Q: What is the target?

A: It is an MmcQ/YjbR family DNA-binding protein from Actinomycetota, possibly just one domain of it.

Q: The target sequence is MRLPEVTEGTFYGTAALKVRGKGFCRMWSEREYNRDDVHDSEVLVVFCEPEAKESLLDSYPEVLFSTPHYEGYGAMLIRLGEVDLEDLAEWLEDSYRRRAPAALLRRLDR

The starting design, a 65-residue minibinder, is MKTVKEVVEDIYEELKKEGEIPSKEELFEAVSKVLKEFGLPNSPVGEILYRILVDLVVRMVRRNQ

The two are predicted to dock like this:
């Protein structure tokens, strides 16, 4: 079953996926790589529980990171070259569920 | 457990058996097969993973030309 109401933003340039107009993940583009001086992997941005961010970063230091640009946000950065498929799926679902309206989540869960 | 990189590399190597430049249909089928084998198309995020894997495979094809 596909996640309902997912639309693409500018996937080829600034790859962002949205649910009901709210972004829930985003691929970095040249601008972000240069802004934060990270060049060792393709990077995906997801939302997370702000209170859990530091614990997640500590638990997955080779995979998850943050930069000063994201300080204070409930967002974390995923090194796509290091993440396993099941962890990525879990973190994407969590991000989607943080951004999706409750009505959609109820339809997903029945 | 395979990393996303390892999955992308496996798909890329399989596509190379069909020729140097895969068709869109070959690419989409290869990604779909991997997601089915891992059971992830039954996940709410299957479409998202599909799109990400396709993008990463395309990038790998471009890098090796």
């Amino acid at each position: 079953m596909r996640l309902p109401e997912v639309t693409e933003g500018t996937f080829y340039g600034t790859a962002a996926l949205k649910v009901r107009g709210k972004g829930f993940c985003r691929m970095w583009s040249e601008r972000e790589y240069n802004r934060d001086d990270v060049h060792d992997s393709e990077v995906l941005v997801v939302f997370c529980e702000p209170e859990a961010k530091e614990s997640l970063l500590d638990s997955y230091p080779e995979v998850l990171f943050s930069t000063p640009h994201y300080e204070g946000y409930g967002a974390m950065l995923i090194r796509l070259g290091e993440v396993d498929l099941e962890d990525l799926a879990e973190w994407l679902e969590d991000s989607y569920r943080r951004r999706a309206p409750a009505a959609l989540l109820r339809r997903l869960d029945r | 457990m395979k990393t996303v990189k390892e999955v992308v590399e496996d798909i890329y190597e399989e596509l190379k058996k069909e020729g140097e430049i895969p068709s869109k249909e070959e690419l989409f089928e290869a990604v779909s097969k991997v997601l089915k084998e891992f059971g992830l198309p039954n996940s709410p995020v299957g479409e998202i993973l599909y799109r990400i894997l396709v993008d990463l495979v395309v990038r790998m094809v471009r890098r090796n030309q």

What is the site like?

A: It is a hydrophobic patch built from target helix residues L85, L88, A89 and L92 and strand residues L17, F24 and L44, bordered by acidic E8, E42, E82 and E93. The binder meets it mainly with its N-terminus, its third helix and the loop before that helix. All structures here are computed rather than measured, as is every gain, loss or tie in binding.

Q: With the starting design as the reference, does the binder mutant E47Y/R59E compromise recognition of the target?

A: Yes, predicted recognition suffers, so the reference stays. In the third helix, E47 rests against target R2, whereas tyrosine only grazes the target's first three residues. R59 forms a salt bridge with target E42, which glutamate cannot replace. Either lost contact could matter.

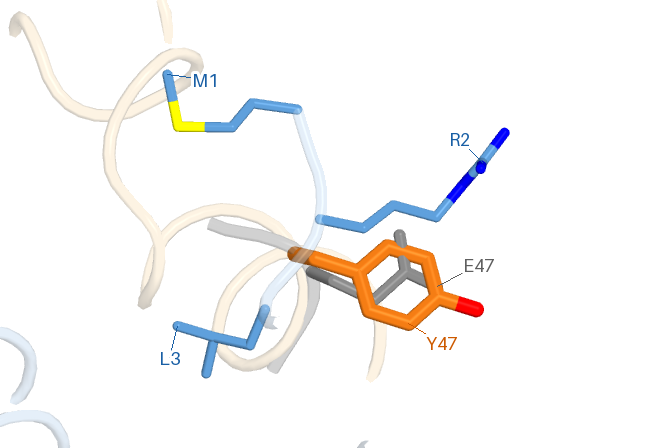
E47Y beside target M1, R2 and L3, with the old side chain gray, the new one orange and target residues blue. Dashes in these pictures mark polar contacts in a single prediction; a bond that most other predictions lack is treated as absent in the text.

Q: Does F38M/R51Y/R63F leave binding intact?

A: No, it impairs modelled binding and is dropped. Methionine at 38, in the second helix, keeps the contact with target L85. Tyrosine at 51 lies against target E8 and L17 but gives up the salt bridge to E8, and phenylalanine at 63 loses a faint contact with target E42. Removing two positive charges near acidic residues may contribute.

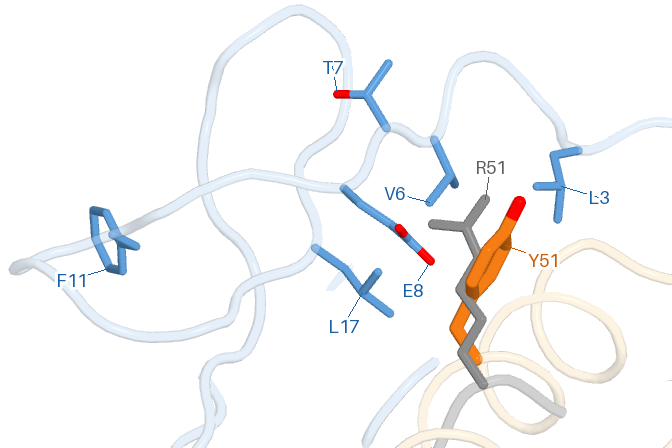
R51Y with target V6, E8, F11 and L17.

Q: After K5Y/V45I/I52V, how well does this binder bind?

A: Probably less well than before, so the reference holds. Y5 adds hydrogen bonds to target E42, but I45 loses target L3, and the shorter V52 no longer reaches target L44 and L92. Binder L49 also leaves target L92. Looser hydrophobic packing may outweigh the new polar contacts.

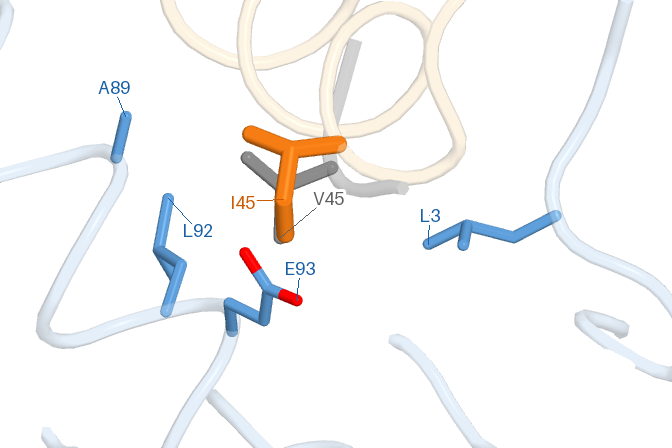
V45I with target L3, A89, L92 and E93.

Q: Does K5R alone weaken or strengthen the binder's grip?

A: It strengthens the predicted grip and becomes the reference. Lysine, in the first helix, simply leans on target G81. Arginine also hydrogen-bonds to that residue's backbone and forms a salt bridge with target E82. Its broad guanidinium group can serve both partners, which likely explains the gain, even though binder R51 loses its bridge to target E8.

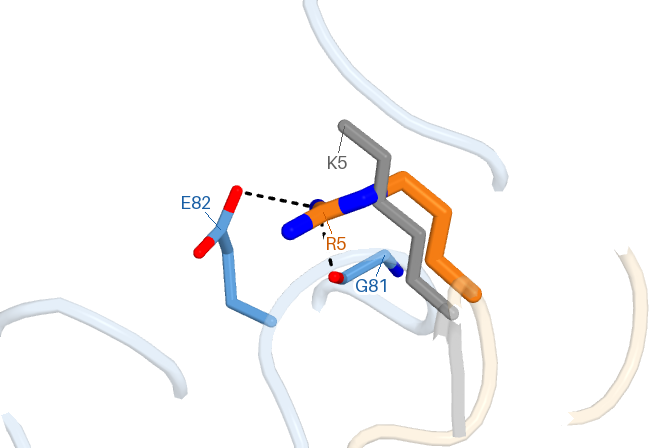
K5R with target G81 and E82.

Q: Does V45L/E47N/I52V sacrifice binding strength?

A: Yes, much of the predicted strength goes, and the mutant is discarded. L45 adds contact with target L3, while position 47 stays marginal. V52 again gives up target L44 and L92, and binder L49 again loses target L92. That repetition suggests valine is too short at 52, though it is not tested alone.

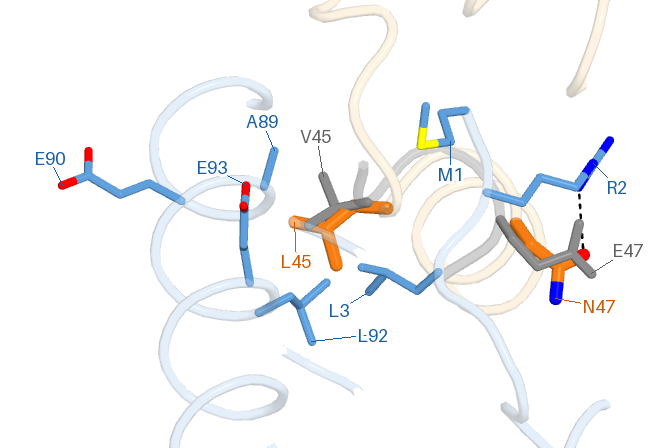
V45L and E47N with target R2, L3, A89 and E93.

Q: Does R5K/V7A/D55L compromise recognition?

A: Yes, severely in the predictions, so R5 stays. Returning to lysine removes the hydrogen bond to target G81 and the bridge to target E82. A7 only brushes target L85, and position 55 remains at the fringe of target M27. The reversal is the likeliest cause, since it undoes a mutation that helps on its own.

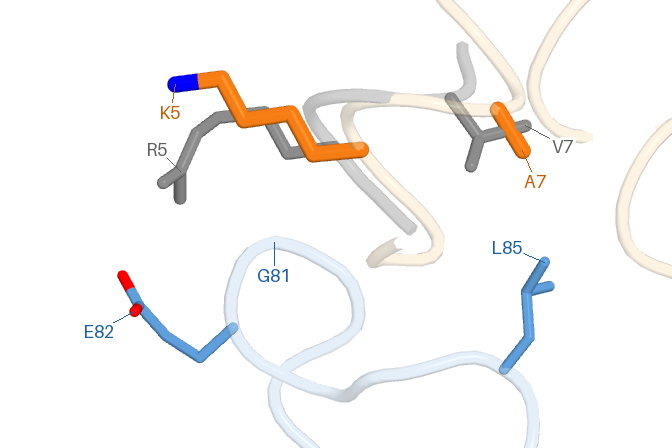
R5K and V7A with target G81, E82 and L85.

Q: Does M1S/K2P/V45A leave binding intact?

A: Yes, and predicted binding improves, making this the reference. At the N-terminus, S1 keeps the contacts with target D84 and E86 and adds a hydrogen bond to the E86 backbone. P2 preserves the backbone hydrogen bond with target L85 and may stiffen the segment. In the loop, A45 keeps target A89 but releases E93. The credit cannot be divided among the three.

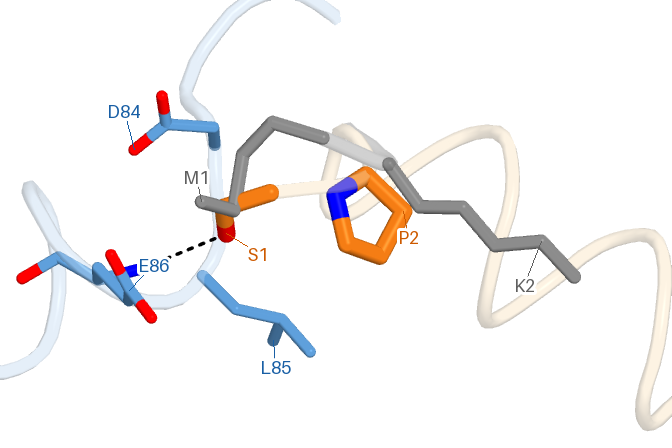
M1S and K2P with target D84, L85 and E86.

Q: After F28R/Y50V, how well does it bind?

A: Probably better than before, and both mutations are carried forward. Neither position, in the second and third helices respectively, touches the target steadily before or after. Binder L35 gains contact with target L85, so the helices may settle differently, but the contacts offer no direct explanation.

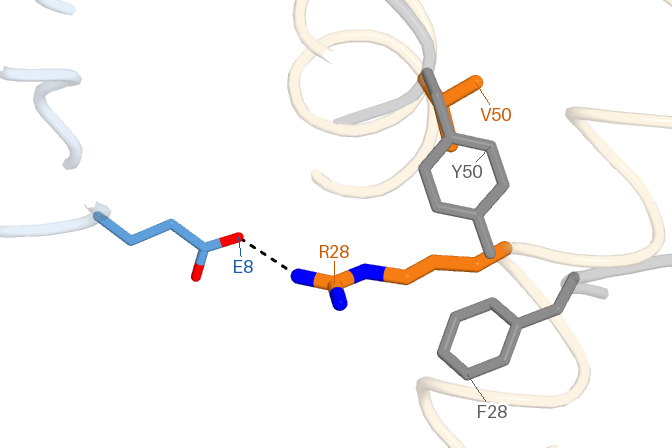
F28R and Y50V with target E8.

Q: Does R51S loosen or tighten the grip?

A: Neither: the computed grip is essentially unchanged, and the reference is kept. Arginine bridges to target E8 in the current reference, and serine makes a hydrogen bond there instead. A positive charge at 51 appears dispensable.

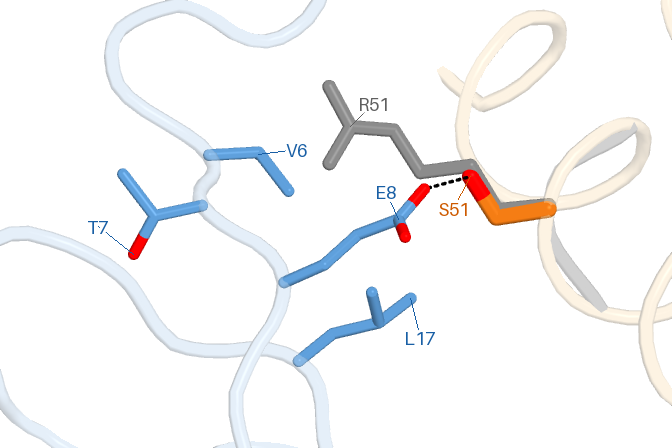
R51S with target V6, T7, E8 and L17.

Q: Does R51T/R59E cost binding strength?

A: No, predicted strength is preserved, though the mutant is not adopted. T51 touches target E8 without a salt bridge. R59 lies against target M27, hydrogen-bonds to the W28 backbone and bridges to E42, while glutamate retains only a glancing contact with E42. The contacts do not explain why those losses cost so little.

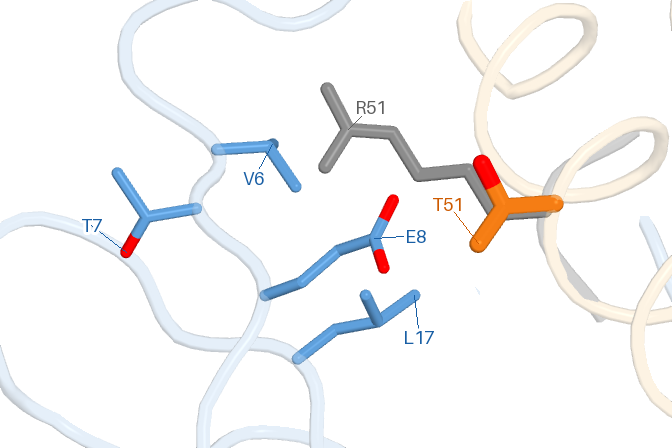
R51T with target V6, T7, E8 and L17.

Q: Does V7A/I48D/R51S compromise recognition?

A: No, modelled recognition improves, and this becomes the reference. A7 keeps contact with target L85, and S51 lets go of target E8. I48 reaches target L3, V6, L17, F24 and L92, whereas aspartate touches only V6 and L17. Trading a hydrophobic side chain for a charge there would normally look costly. However, binder V4 gains target L85 and L88, and binder P41 gains L85, so better seating along that target helix may compensate. No single mutation can be credited.

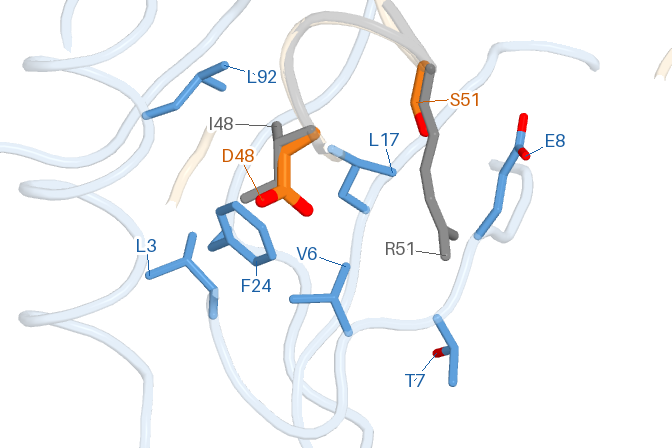
I48D and R51S with target L3, V6, E8, L17, F24 and L92.

Q: Is binding left intact by K24E?

A: No, predicted binding is badly impaired, and lysine stays. From the second helix, K24 forms a salt bridge with target E8. Glutamate touches target F11 but puts a negative charge next to E8. Repulsion plausibly unsettles the wider interface, since binder V4 and P41 both lose target L85.

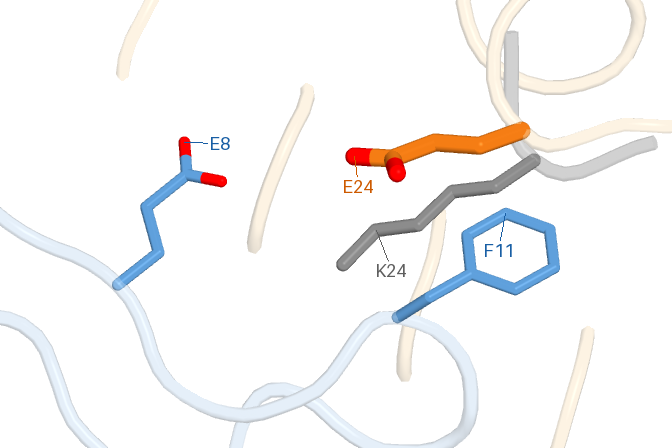
K24E with target E8 and F11.

Q: After R59E by itself, how well does it bind?

A: Probably far less well than before, so it is rejected. The salt bridge to target E42, the hydrogen bond to the W28 backbone and the M27 contact all disappear. Binder S43 also loses its hydrogen bond to target E93. This reference seems to rely on R59, although the earlier one tolerates its loss alongside R51T.

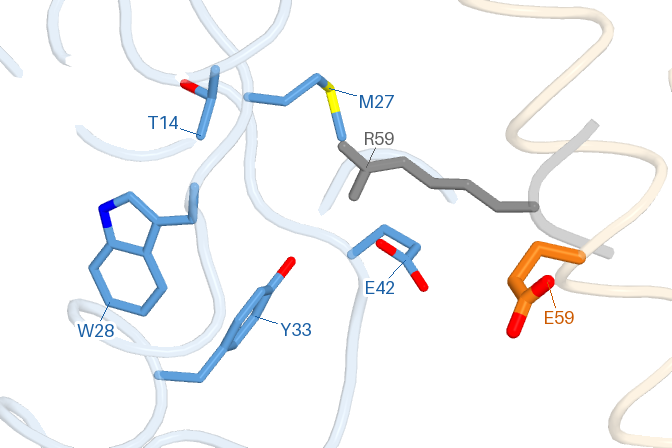
R59E with target M27, W28 and E42.

Q: Does V54T/D55L/R59E weaken or strengthen the grip?

A: Neither, as the expected grip is about the same, and the reference stands. The R59 contacts vanish again, and position 54 stays off the target. L55 touches target A15 and M27, as aspartate does. Leucine may suit those nonpolar neighbors better, and it removes a negative charge near E59. Compensation is plausible, but its source is not isolated.

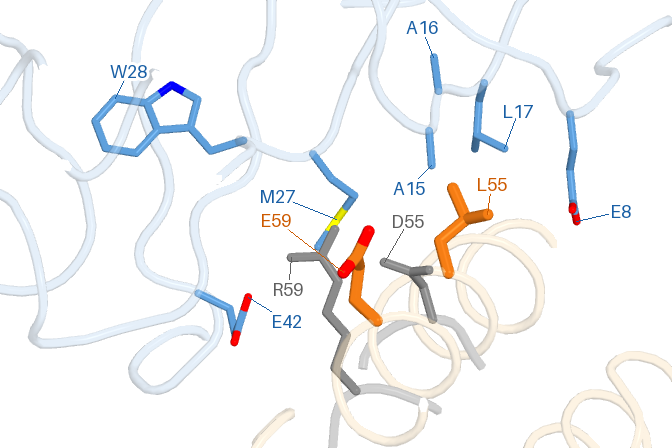
D55L and R59E with target A15, L17, M27, W28 and E42.

Q: Does R62E sacrifice binding strength?

A: Yes, predicted strength falls sharply, and R62 is retained. Neither side chain, late in the third helix, makes steady contact with the target. Yet the binder shifts position, and its V4 loses its side-chain contacts with target V83, L85 and L88. Extra negative charge facing an acidic target could be responsible, but no local contact accounts for it.

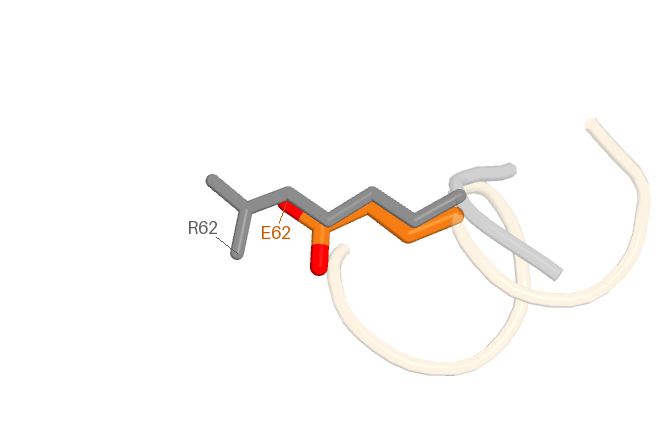
R62E, with the old binder laid onto the new pose and no target residue close enough to draw.

Q: Does E13N/V34Y compromise recognition?

A: No, computed recognition is essentially unaffected, and the reference remains. These positions, in the first and second helices, stay off the target. Elsewhere, binder L53 gains target L85 as binder F38 loses it, one of several exchanges that may cancel out.

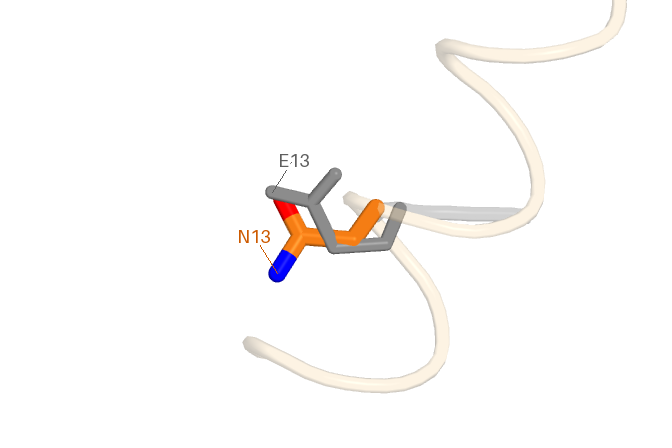
E13N, with no target residue close enough to draw.

Q: Does S1M/V4L/D48I leave binding intact?

A: No, modelled binding drops steeply, and the mutant is set aside. M1 adds target L85 and E86, L4 adds target L80, and I48 recovers target F24 and L92. But binder L35 and F38 both lose target L85. The bulkier side chains may crowd the second helix away, despite each gaining contacts of its own.

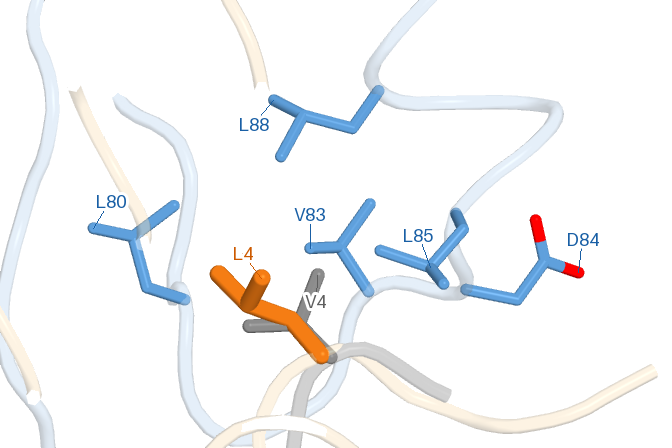
V4L with target L80, V83, D84, L85 and L88.

Q: After K24F/P44M/D55E, how well does it bind?

A: Probably less well than before, so none is kept. F24 cannot form the salt bridge to target E8. In the loop, M44 loses proline's contacts with target R2 and L3, including the backbone hydrogen bond to L3. E55 keeps target A15 and M27. The changes at 24 and 44 are the likelier causes.

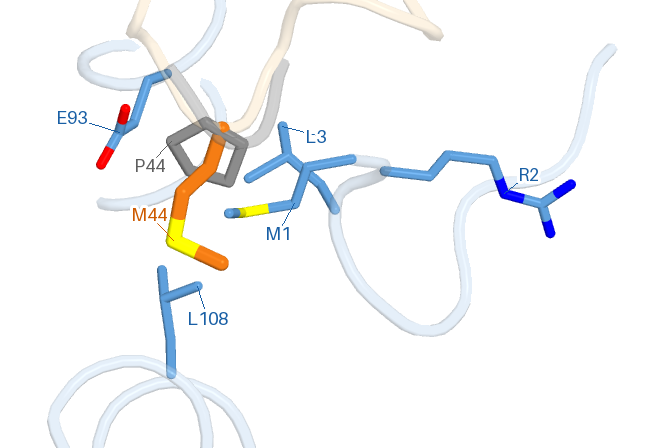
P44M with target M1, R2, L3, E93 and L108.

Q: Does S1G/A45V weaken or strengthen the grip?

A: It weakens the predicted grip, leaving the reference in place. G1 nearly loses target D84. V45 adds target L92 and E93 to alanine's L3 and A89, but binder P41 comes away from target L85 and E86. Valine may reposition the loop, or glycine may loosen the N-terminus.

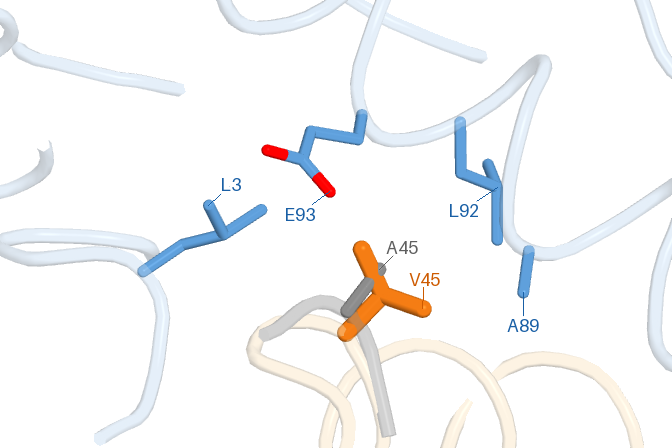
A45V with target L3, A89, L92 and E93.

Q: Which design is best overall?

A: The best carries M1S/K2P/K5R/V7A/F28R/V45A/I48D/Y50V/R51S. It is predicted to bind far better than the start, with a confidently modelled interface.

Its sequence is SPTVREAVEDIYEELKKEGEIPSKEELREAVSKVLKEFGLPNSPAGEDLVSILVDLVVRMVRRNQ

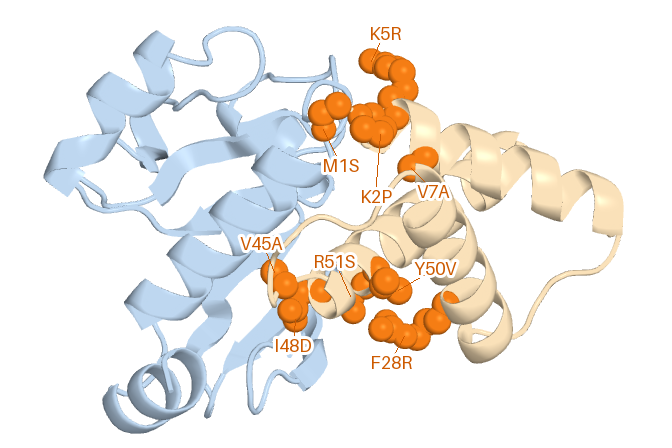
The final complex, with the target pale blue, the binder pale orange and side chains that differ from the start as orange spheres.

Q: What does this target want from a binder?

A: The predictions favor a well-fitted hydrophobic center with positive charges around it. Binder V4, A7, L35, F38, P41 and L49 gather around target L85, while I52 and L56 cover target L80 and its neighbors. Backbone hydrogen bonds from binder P2, V4 and P44 hold the target's L85, V83 and L3.

At the rim, they favor arginine at 5 for target G81 and E82, lysine at 24 for target E8, and arginine at 59 for target E42, although some combinations tolerate losing R59. Position 51 can be small and polar. Alanine at 45 and aspartate at 48 belong to improved mutants, but neither is tested alone.

They disfavor glutamate at 24 or 62, or at 59 on its own. On weaker evidence from combined mutations, avoid shortening I52, replacing P44 or enlarging residues 4 and 45, since extra contacts at one position can come with losses elsewhere.